Side-chain changes in a nanobody directed at a Micromonosporaceae protein

The target is a restriction endonuclease domain-containing protein from Micromonosporaceae, and the sequence used may represent just one of its domains. Its site combines two strands with neighbouring helices and loops, offering hydrophobic side chains, polar groups and exposed backbone. All structures and binding effects described here are computed predictions, and none has been measured.

The target sequence is: MTKMQLYAAARIEWYLLVEPDATDPTRITMWLFRLHGDHYVEHATAGPGQALVSAEPFSIDIATESLILKR

The starting binder, a nanobody of 126 residues, is: QVQLQESGGGLVAAGGSLRLSCAASGNISSLVLMGWYRQAPGKERELVASILGERGTLYADSVKGRFTISRDNAKNTVYLAMASLKPEDTAVYYCAAIDRPSSSTIRFDADSIDYWGQGTQVTVSS

Backbone model:
Amino acid sequence: MTKMQLYAAARIEWYLLVEPDATDPTRITMWLFRLHGDHYVEHATAGPGQALVSAEPFSIDIATESLILKR
Amino acid sequence: QVQLQESGGGLVAAGGSLRLSCAASGNISSLVLMGWYRQAPGKERELVASILGERGTLYADSVKGRFTISRDNAKNTVYLAMASLKPEDTAVYYCAAIDRPSSSTIRFDADSIDYWGQGTQVTVSS
């Protein structure tokens, strides 16, 4: 069972998928998923150089490059 | 493996300010999210604010404009500056962190959190 199927069965209304590129982890894509019936729809997306912006589930404004952990 | 230490809670009059701190130690290099949740008596823990990565911030609508989350990566410390405090902000505030496991999926509910601090009480008197 996929994580998406598990989340839908558990009625998780919102989740964020963060995918770093396999060869360049500074290139990040984000998807904000919303539960619609028994499946998820893409409520908002952001690729490298973009920002994920949404008014729901609360005010979200996250630049993809701000998820790069610097040590 | 990861330990989170909160400080800065206390009693404050309505309209006042507090600054919470959370220092992280241990195997912290893979932490992708740090943030603050709170739990009022008889209620479930709810998101207050979080930082994803270096400066990706999220705020609950109930605190936006009044609370500010920030991160000092050199000290592995996250701060919550709380201003214009209201009696409804009274709660135990917990520092929270998510490790980056094999999946890059982040939920916003408390069940997704890998590490919790012990909590610090914030009490706002009317």

Numbering is sequential along each chain and follows no antibody convention. In the starting model, the nanobody's CDR2 and nearby framework meet the target between Phe58 and Lys70, while CDR3 lies along target Tyr15 to Val18 and reaches Lys3, Tyr7 and Ile12. Each step mutates the nanobody and compares the result with the reference, the best design up to that point. Mutations are carried forward only when the variant ranks higher.

The first step puts glycine in place of Ser103 in CDR3, and the variant ranks lower. The serine forms a hydrogen bond with target Lys3. Glycine has no hydroxyl and allows more backbone motion, either of which could matter, but the variant cannot be placed reliably on the target, so the cause is uncertain.

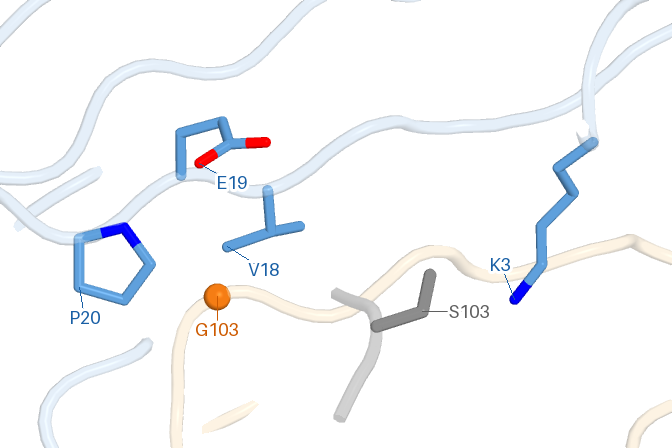
Glycine in place of Ser103, laid onto the earlier design's pose near target Lys3 and Val18, with the old side chain gray, the new residue orange and target residues blue. Each close-up shows one of several predicted models, with close polar atoms joined by dashes; the discussion ignores those that don't recur across predictions.

Valine in place of Thr105, together with leucine in place of Phe108, leaves the rank about level. Valine resembles threonine in shape and still rests against target Tyr7 and Tyr15, though it no longer reaches Lys3. The smaller leucine keeps target Phe58 but loses Leu16. Meanwhile, binder Thr57 and Tyr59 gain backbone hydrogen bonds to target Asp61 and Ser59, and binder Asp61 leaves target Phe58. These gains and losses may offset each other.

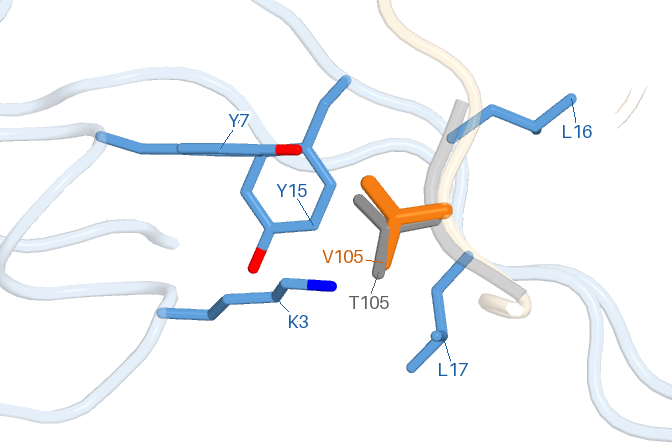
Valine in place of Thr105, with target Lys3, Tyr7 and Tyr15.

With asparagine in place of Gly56 in CDR2, the design is inferior by the score. The glycine backbone makes a hydrogen bond to target Ser66, whereas the variant has no dependable bound arrangement. Glycine permits close approaches and unusual backbone angles, and asparagine may interfere with either.

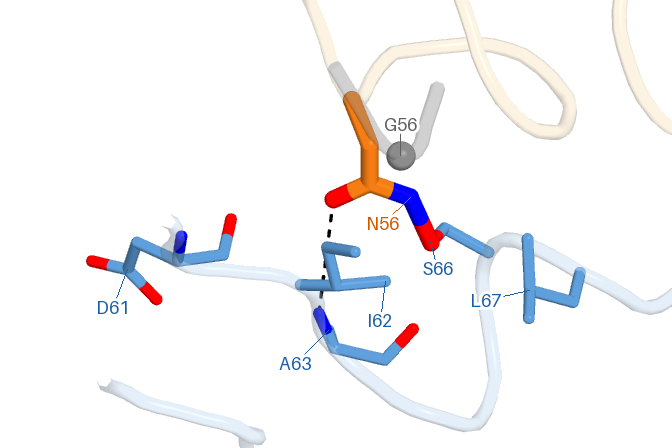
Asparagine in place of Gly56, with target Asp61, Ile62 and Ser66.

The next step combines isoleucine in place of Gly53 with arginine in place of Thr105, and it ranks far lower. Gly53 only grazes target Ser66, Leu67 and Leu69, while Thr105 sits against target Lys3, Tyr7 and Tyr15. Isoleucine could crowd the CDR2 loop, and arginine would bring a long, positive side chain near the lysine. The modelled complex is too uncertain to favor either explanation.

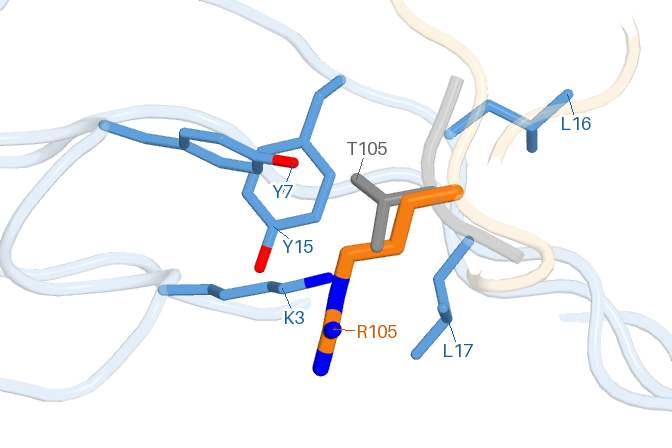
Arginine in place of Thr105, with target Lys3, Tyr7 and Tyr15.

Tyrosine in place of Arg107 in CDR3 gives a lower-ranking design. The arginine lies against target Tyr7 and Ile12. A rigid ring may fit that surface less readily than a flexible chain, although the prediction gives no trustworthy position for the variant against which to check this.

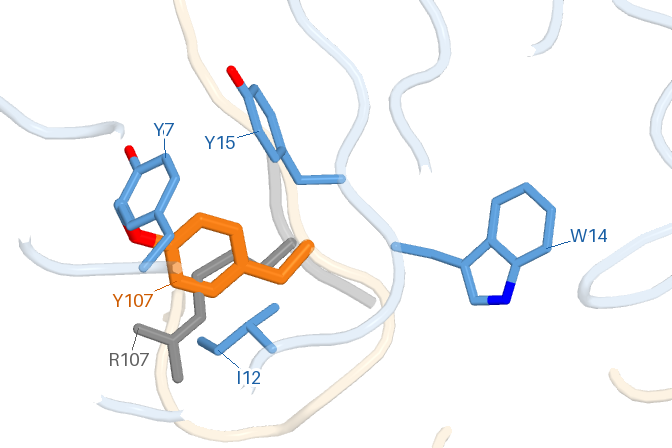
Tyrosine in place of Arg107, with target Tyr7 and Ile12.

Serine in place of Gly56, paired with leucine in place of Ile106, is markedly inferior by the score. In the reference, the Gly56 backbone bonds to target Ser66, and Ile106 meets target Leu16 through both backbone hydrogen bonding and side-chain packing. The variant's placement is unresolved. Serine adds bulk to CDR2, and leucine lacks the branching next to the backbone that suits isoleucine to a strand, so either could be responsible.

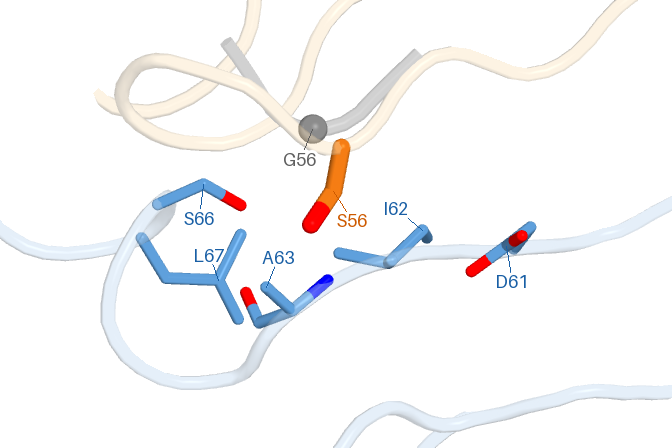
Serine in place of Gly56, laid onto the earlier design's pose, with target Asp61, Ile62 and Ser66.

Arginine in place of Glu54 in CDR2, with glutamate in place of Asp109 in CDR3, ranks higher, and this variant becomes the reference. Position 54 gives up its packing and salt bridge with target Lys70, but keeps its backbone hydrogen bond to target Ser66 and now rests against that residue. The longer Glu109 packs against target Ile12, which aspartate only brushed. Binder Leu52 gains contact with target Ile62, and binder Thr57 and Tyr59 bond to the backbone of target Asp61 and Ser59, while binder Asp61 leaves target Phe58. Better seating of CDR2 may outweigh the lost salt bridge, though the same backbone bonds appeared earlier without a net gain. Neither mutation can be credited alone.

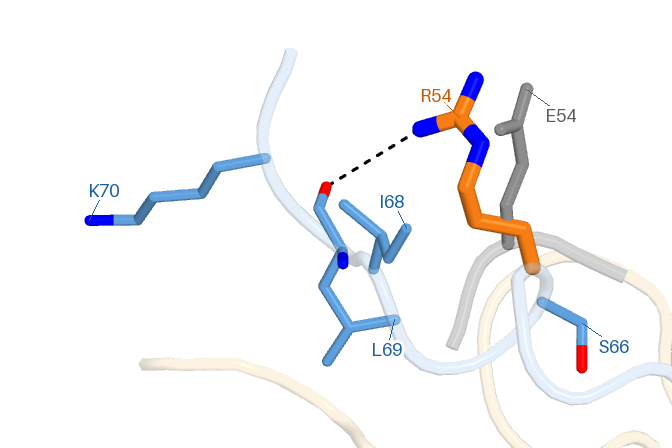
Arginine in place of Glu54, with target Ser66, Leu69 and Lys70.

Asparagine in place of Gly56, tried on this new reference, ranks far lower. The glycine now makes only glancing contact with target Asp61, Ile62 and Ser66, yet replacing it again leaves the binding arrangement in doubt. Its value therefore seems to lie in its size or backbone freedom more than in any bond it makes.

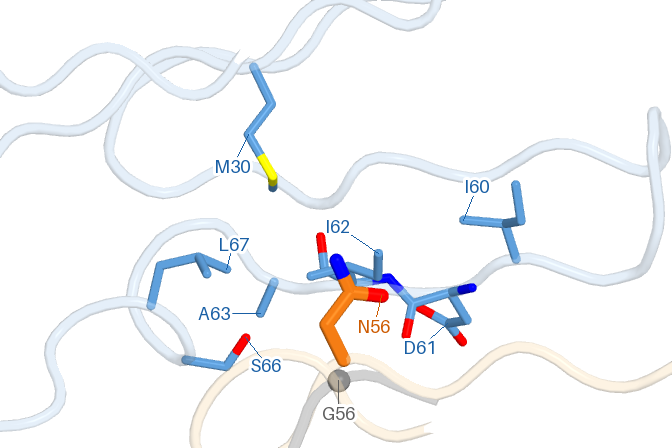
Asparagine in place of Gly56, laid onto the earlier design's pose, with target Asp61, Ile62, Ser66 and Leu67.

A design with tryptophan in place of Gly56 and proline in place of Arg107 is inferior by a wide margin. Tryptophan brings the largest side chain to the spot beside target Asp61, Ile62 and Ser66. Proline removes the long chain that lay on target Tyr7 and Ile12 and constrains the CDR3 backbone. No credible complex emerges, and the two effects cannot be separated.

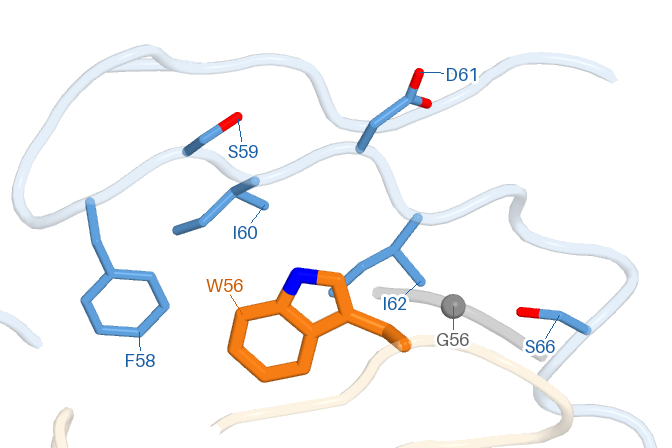
Tryptophan in place of Gly56, with target Asp61, Ile62 and Ser66.

Tyrosine in place of Ser104 and alanine in place of Arg107 together score about the same as the reference. Tyr104 keeps the backbone hydrogen bond to target Val18 and adds packing against it, while Ala107 retains target Ile12 but loses Tyr7. Binder Arg55 gains a backbone bond to target Ser66, and binder Ser103 meets target Glu19. Against this, binder Thr57 and Tyr59 lose their backbone bonds and Leu52 loses target Ile62. Arginine at 107 is thus dispensable in this combination, perhaps because the gains compensate.

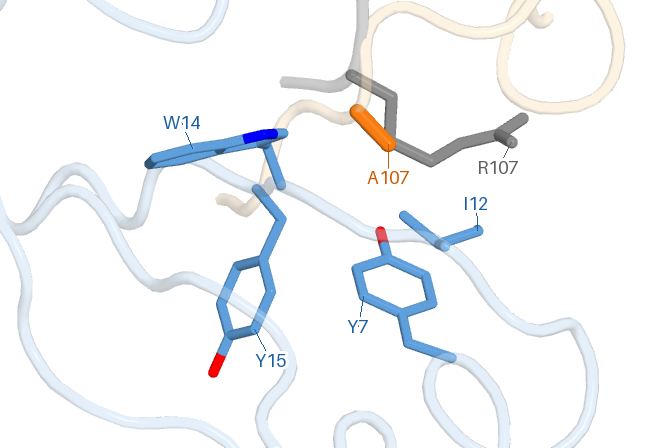
Alanine in place of Arg107, with target Tyr7 and Ile12.

Isoleucine in place of Leu52 in CDR2 is superior by the score and is carried into the reference. Both isomers pack against target Ile62 and Leu67, so the contacts do not explain the gain. Moving the branch closer to the backbone may improve the fit to this hydrophobic patch or steady the local strand.

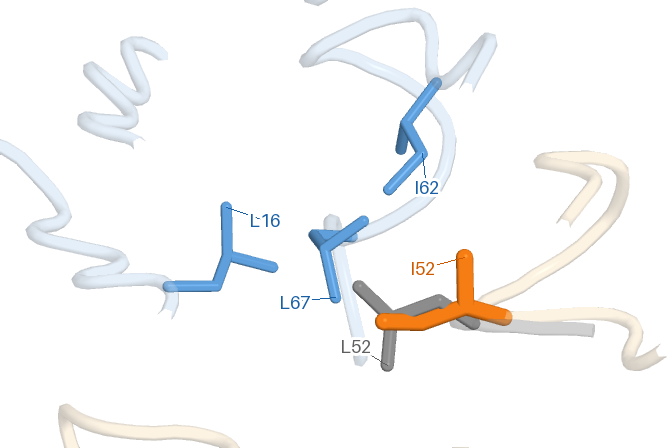
Isoleucine in place of Leu52, with target Leu16, Ile62 and Leu67.

When proline in place of Tyr59 accompanies alanine in place of Ser104, the design ranks much lower. Ala104 preserves the backbone hydrogen bond to target Val18, and binder Glu109 gains packing on target Ile12. Pro59, however, loses the backbone bond to target Ser59 and only skims that residue and Phe58, while the bond from binder Thr57 to target Asp61 also disappears. Proline has no amide hydrogen to donate and fits strands poorly, making it the likelier cause, although it is not tested alone.

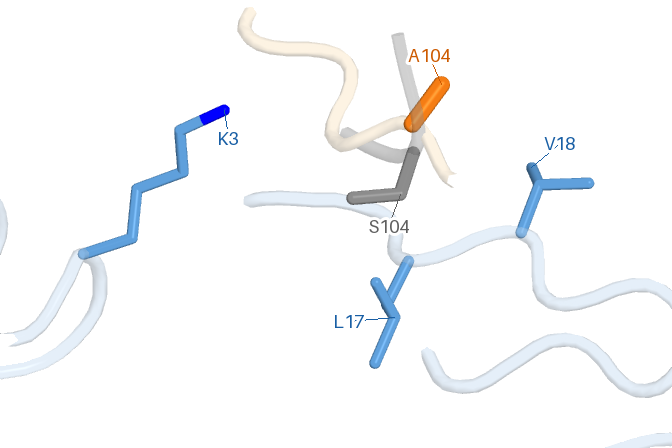
Alanine in place of Ser104, with target Lys3, Leu17 and Val18.

Valine in place of Thr105, now on its own, leaves the score essentially unchanged. In this reference, the threonine hydrogen-bonds to target Tyr7 and packs against Tyr15. Valine trades the bond for packing against both rings, and binder Phe108 gains contact with target Leu16. A compact, branched shape appears to matter more here than the hydroxyl.

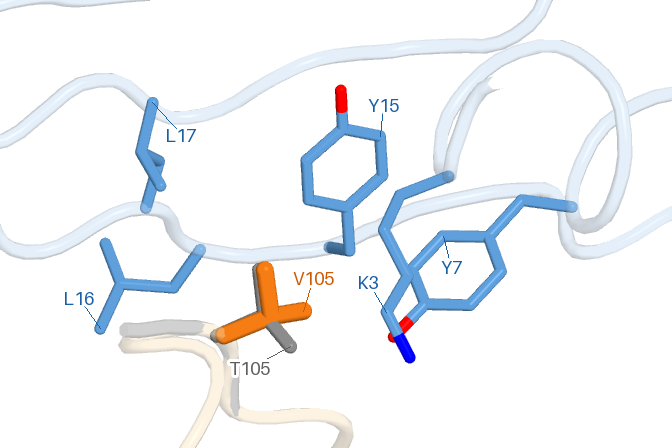
Valine in place of Thr105, with target Tyr7, Tyr15 and Leu16.

Arginine in place of Thr57 in CDR2 is far inferior by the score. The backbone hydrogen bond to target Asp61 is lost, and the arginine makes only slight contact with target Ser59, Ile60 and Asp61. A new hydrogen bond between binder Ser103 and target Lys3 does not make up the difference. Threonine favors extended backbone and may help keep the two strands aligned.

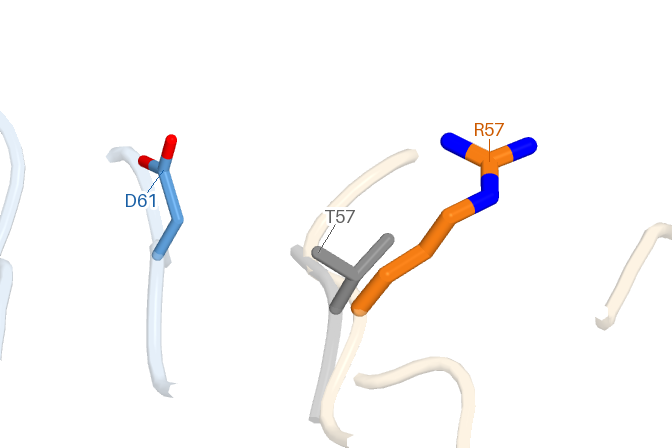
Arginine in place of Thr57, with target Asp61.

With arginine in place of Gly56 and aspartate in place of Ser104, the rank falls sharply. Gly56 lies close to target Asp61, Ile62 and Ser66, and Ser104 bonds to the backbone of target Val18, but the variant's contacts cannot be read with confidence. Bulk at 56 is a plausible cause, though a negative charge beside the hydrophobic Val18 could contribute.

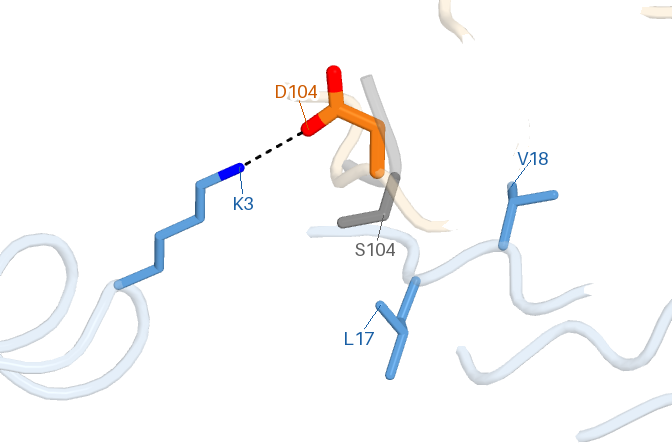
Aspartate in place of Ser104, with target Lys3, Leu17 and Val18.

Arginine in place of Gly56, this time with alanine in place of Ser104, also ranks far lower. Again the prediction does not settle on a bound arrangement. Alanine at 104 kept its backbone bond to target Val18 in an earlier variant, so suspicion falls mainly on the arginine shared by these two steps.

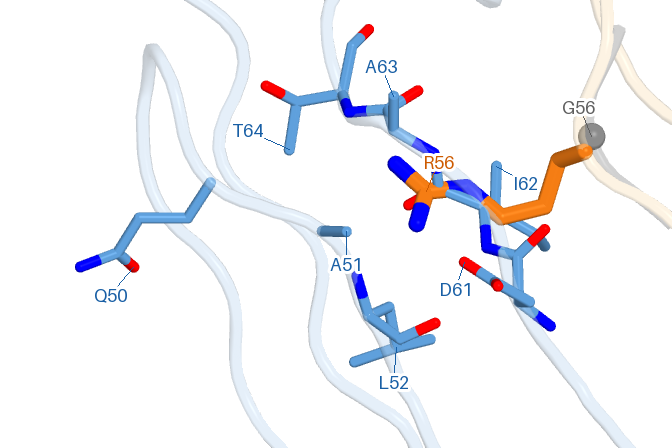
Arginine in place of Gly56, laid onto the earlier design's pose, with target Asp61, Ile62 and Ala63.

Lysine in place of Thr57 is strongly inferior by the score. Like arginine, it loses the backbone hydrogen bond to target Asp61 and only brushes the stretch from target Ser59 to Ile62. Neither positive residue forms a salt bridge with the aspartate, suggesting that strand geometry counts for more here than opposite charge.

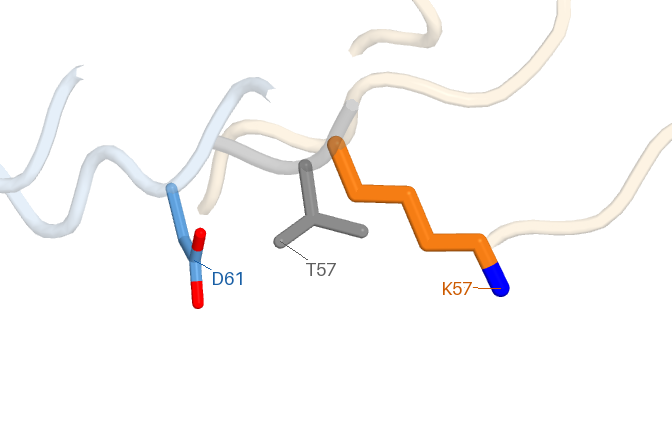
Lysine in place of Thr57, with target Asp61.

The variant with methionine in place of Arg107 ranks lower. Methionine packs against target Tyr7 and Ile12 just as arginine does, so the contacts leave the decline unexplained. Arginine's charged end may be useful, but the level result with alanine and Tyr104 shows that it is not always needed.

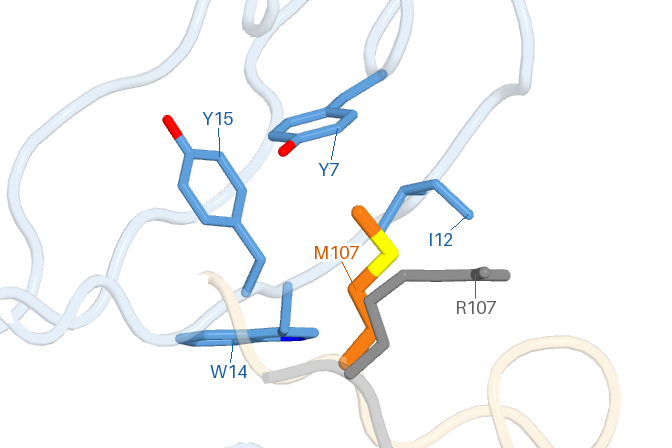
Methionine in place of Arg107, with target Tyr7 and Ile12.

Valine in place of Leu58 in CDR2 ranks higher and is kept. The shorter side chain still packs against target Phe58 and Ile60 but no longer reaches Ile62, and binder Arg54 now lies near the like-charged target Lys70. Neither change is an obvious benefit. Valine's preference for strands may instead support the backbone pairing of its neighbours, binder Thr57 and Tyr59.

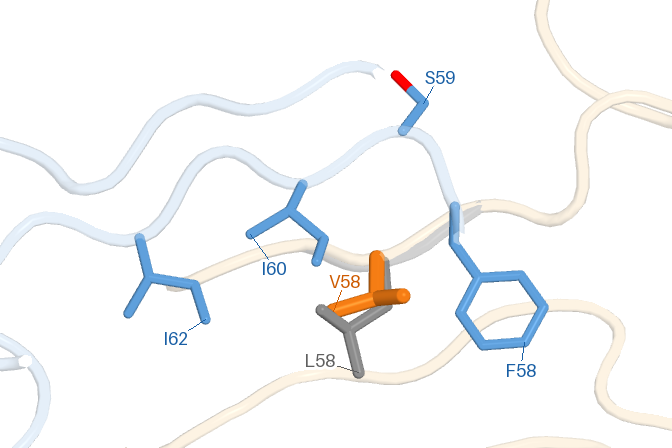
Valine in place of Leu58, with target Phe58, Ile60 and Ile62.

This design is the best overall and ranks far higher than the start, with a confidently predicted interface. It carries Ile52, Arg54, Val58 and Glu109.

Its sequence is: QVQLQESGGGLVAAGGSLRLSCAASGNISSLVLMGWYRQAPGKERELVASIIGRRGTVYADSVKGRFTISRDNAKNTVYLAMASLKPEDTAVYYCAAIDRPSSSTIRFEADSIDYWGQGTQVTVSS

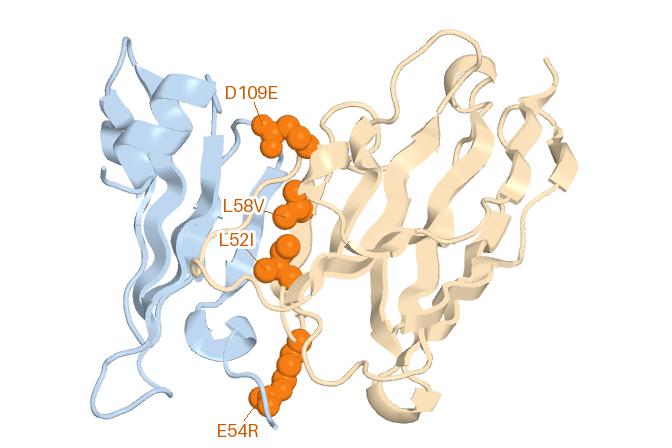
The whole final complex, with the target pale blue, the binder pale orange and the side chains that differ from the start as orange spheres.

For this target, the predictions favor a binder that pairs its backbone with both strands of the site. In CDR2, Thr57 and Tyr59 bond to target Asp61 and Ser59, and Arg54 bonds to Ser66 in the nearby helix. In CDR3, Ser104 and Ile106 bond to target Val18 and Leu16. Around these bonds, branched hydrophobic side chains are preferred, with isoleucine at 52 against target Ile62 and Leu67, and valine at 58 against target Phe58 and Ile60. Binder Leu47 and Phe108 also cover target Phe58. Threonine or valine suits position 105 beside target Tyr7 and Tyr15, while serine at 103 and arginine at 107 fare better than the single replacements tried. Binder Arg55 forms a salt bridge with target Glu65, Lys64 bonds to target Ser59, and Arg100 rests on target Leu69, although none of these three is tested by mutation.

The predictions weigh against any side chain in place of Gly56, long positive residues at 57, tyrosine or methionine at 107 and, less certainly, proline at 59. They favor preserving backbone fit over matching charges, since the best design does without the starting salt bridge to target Lys70.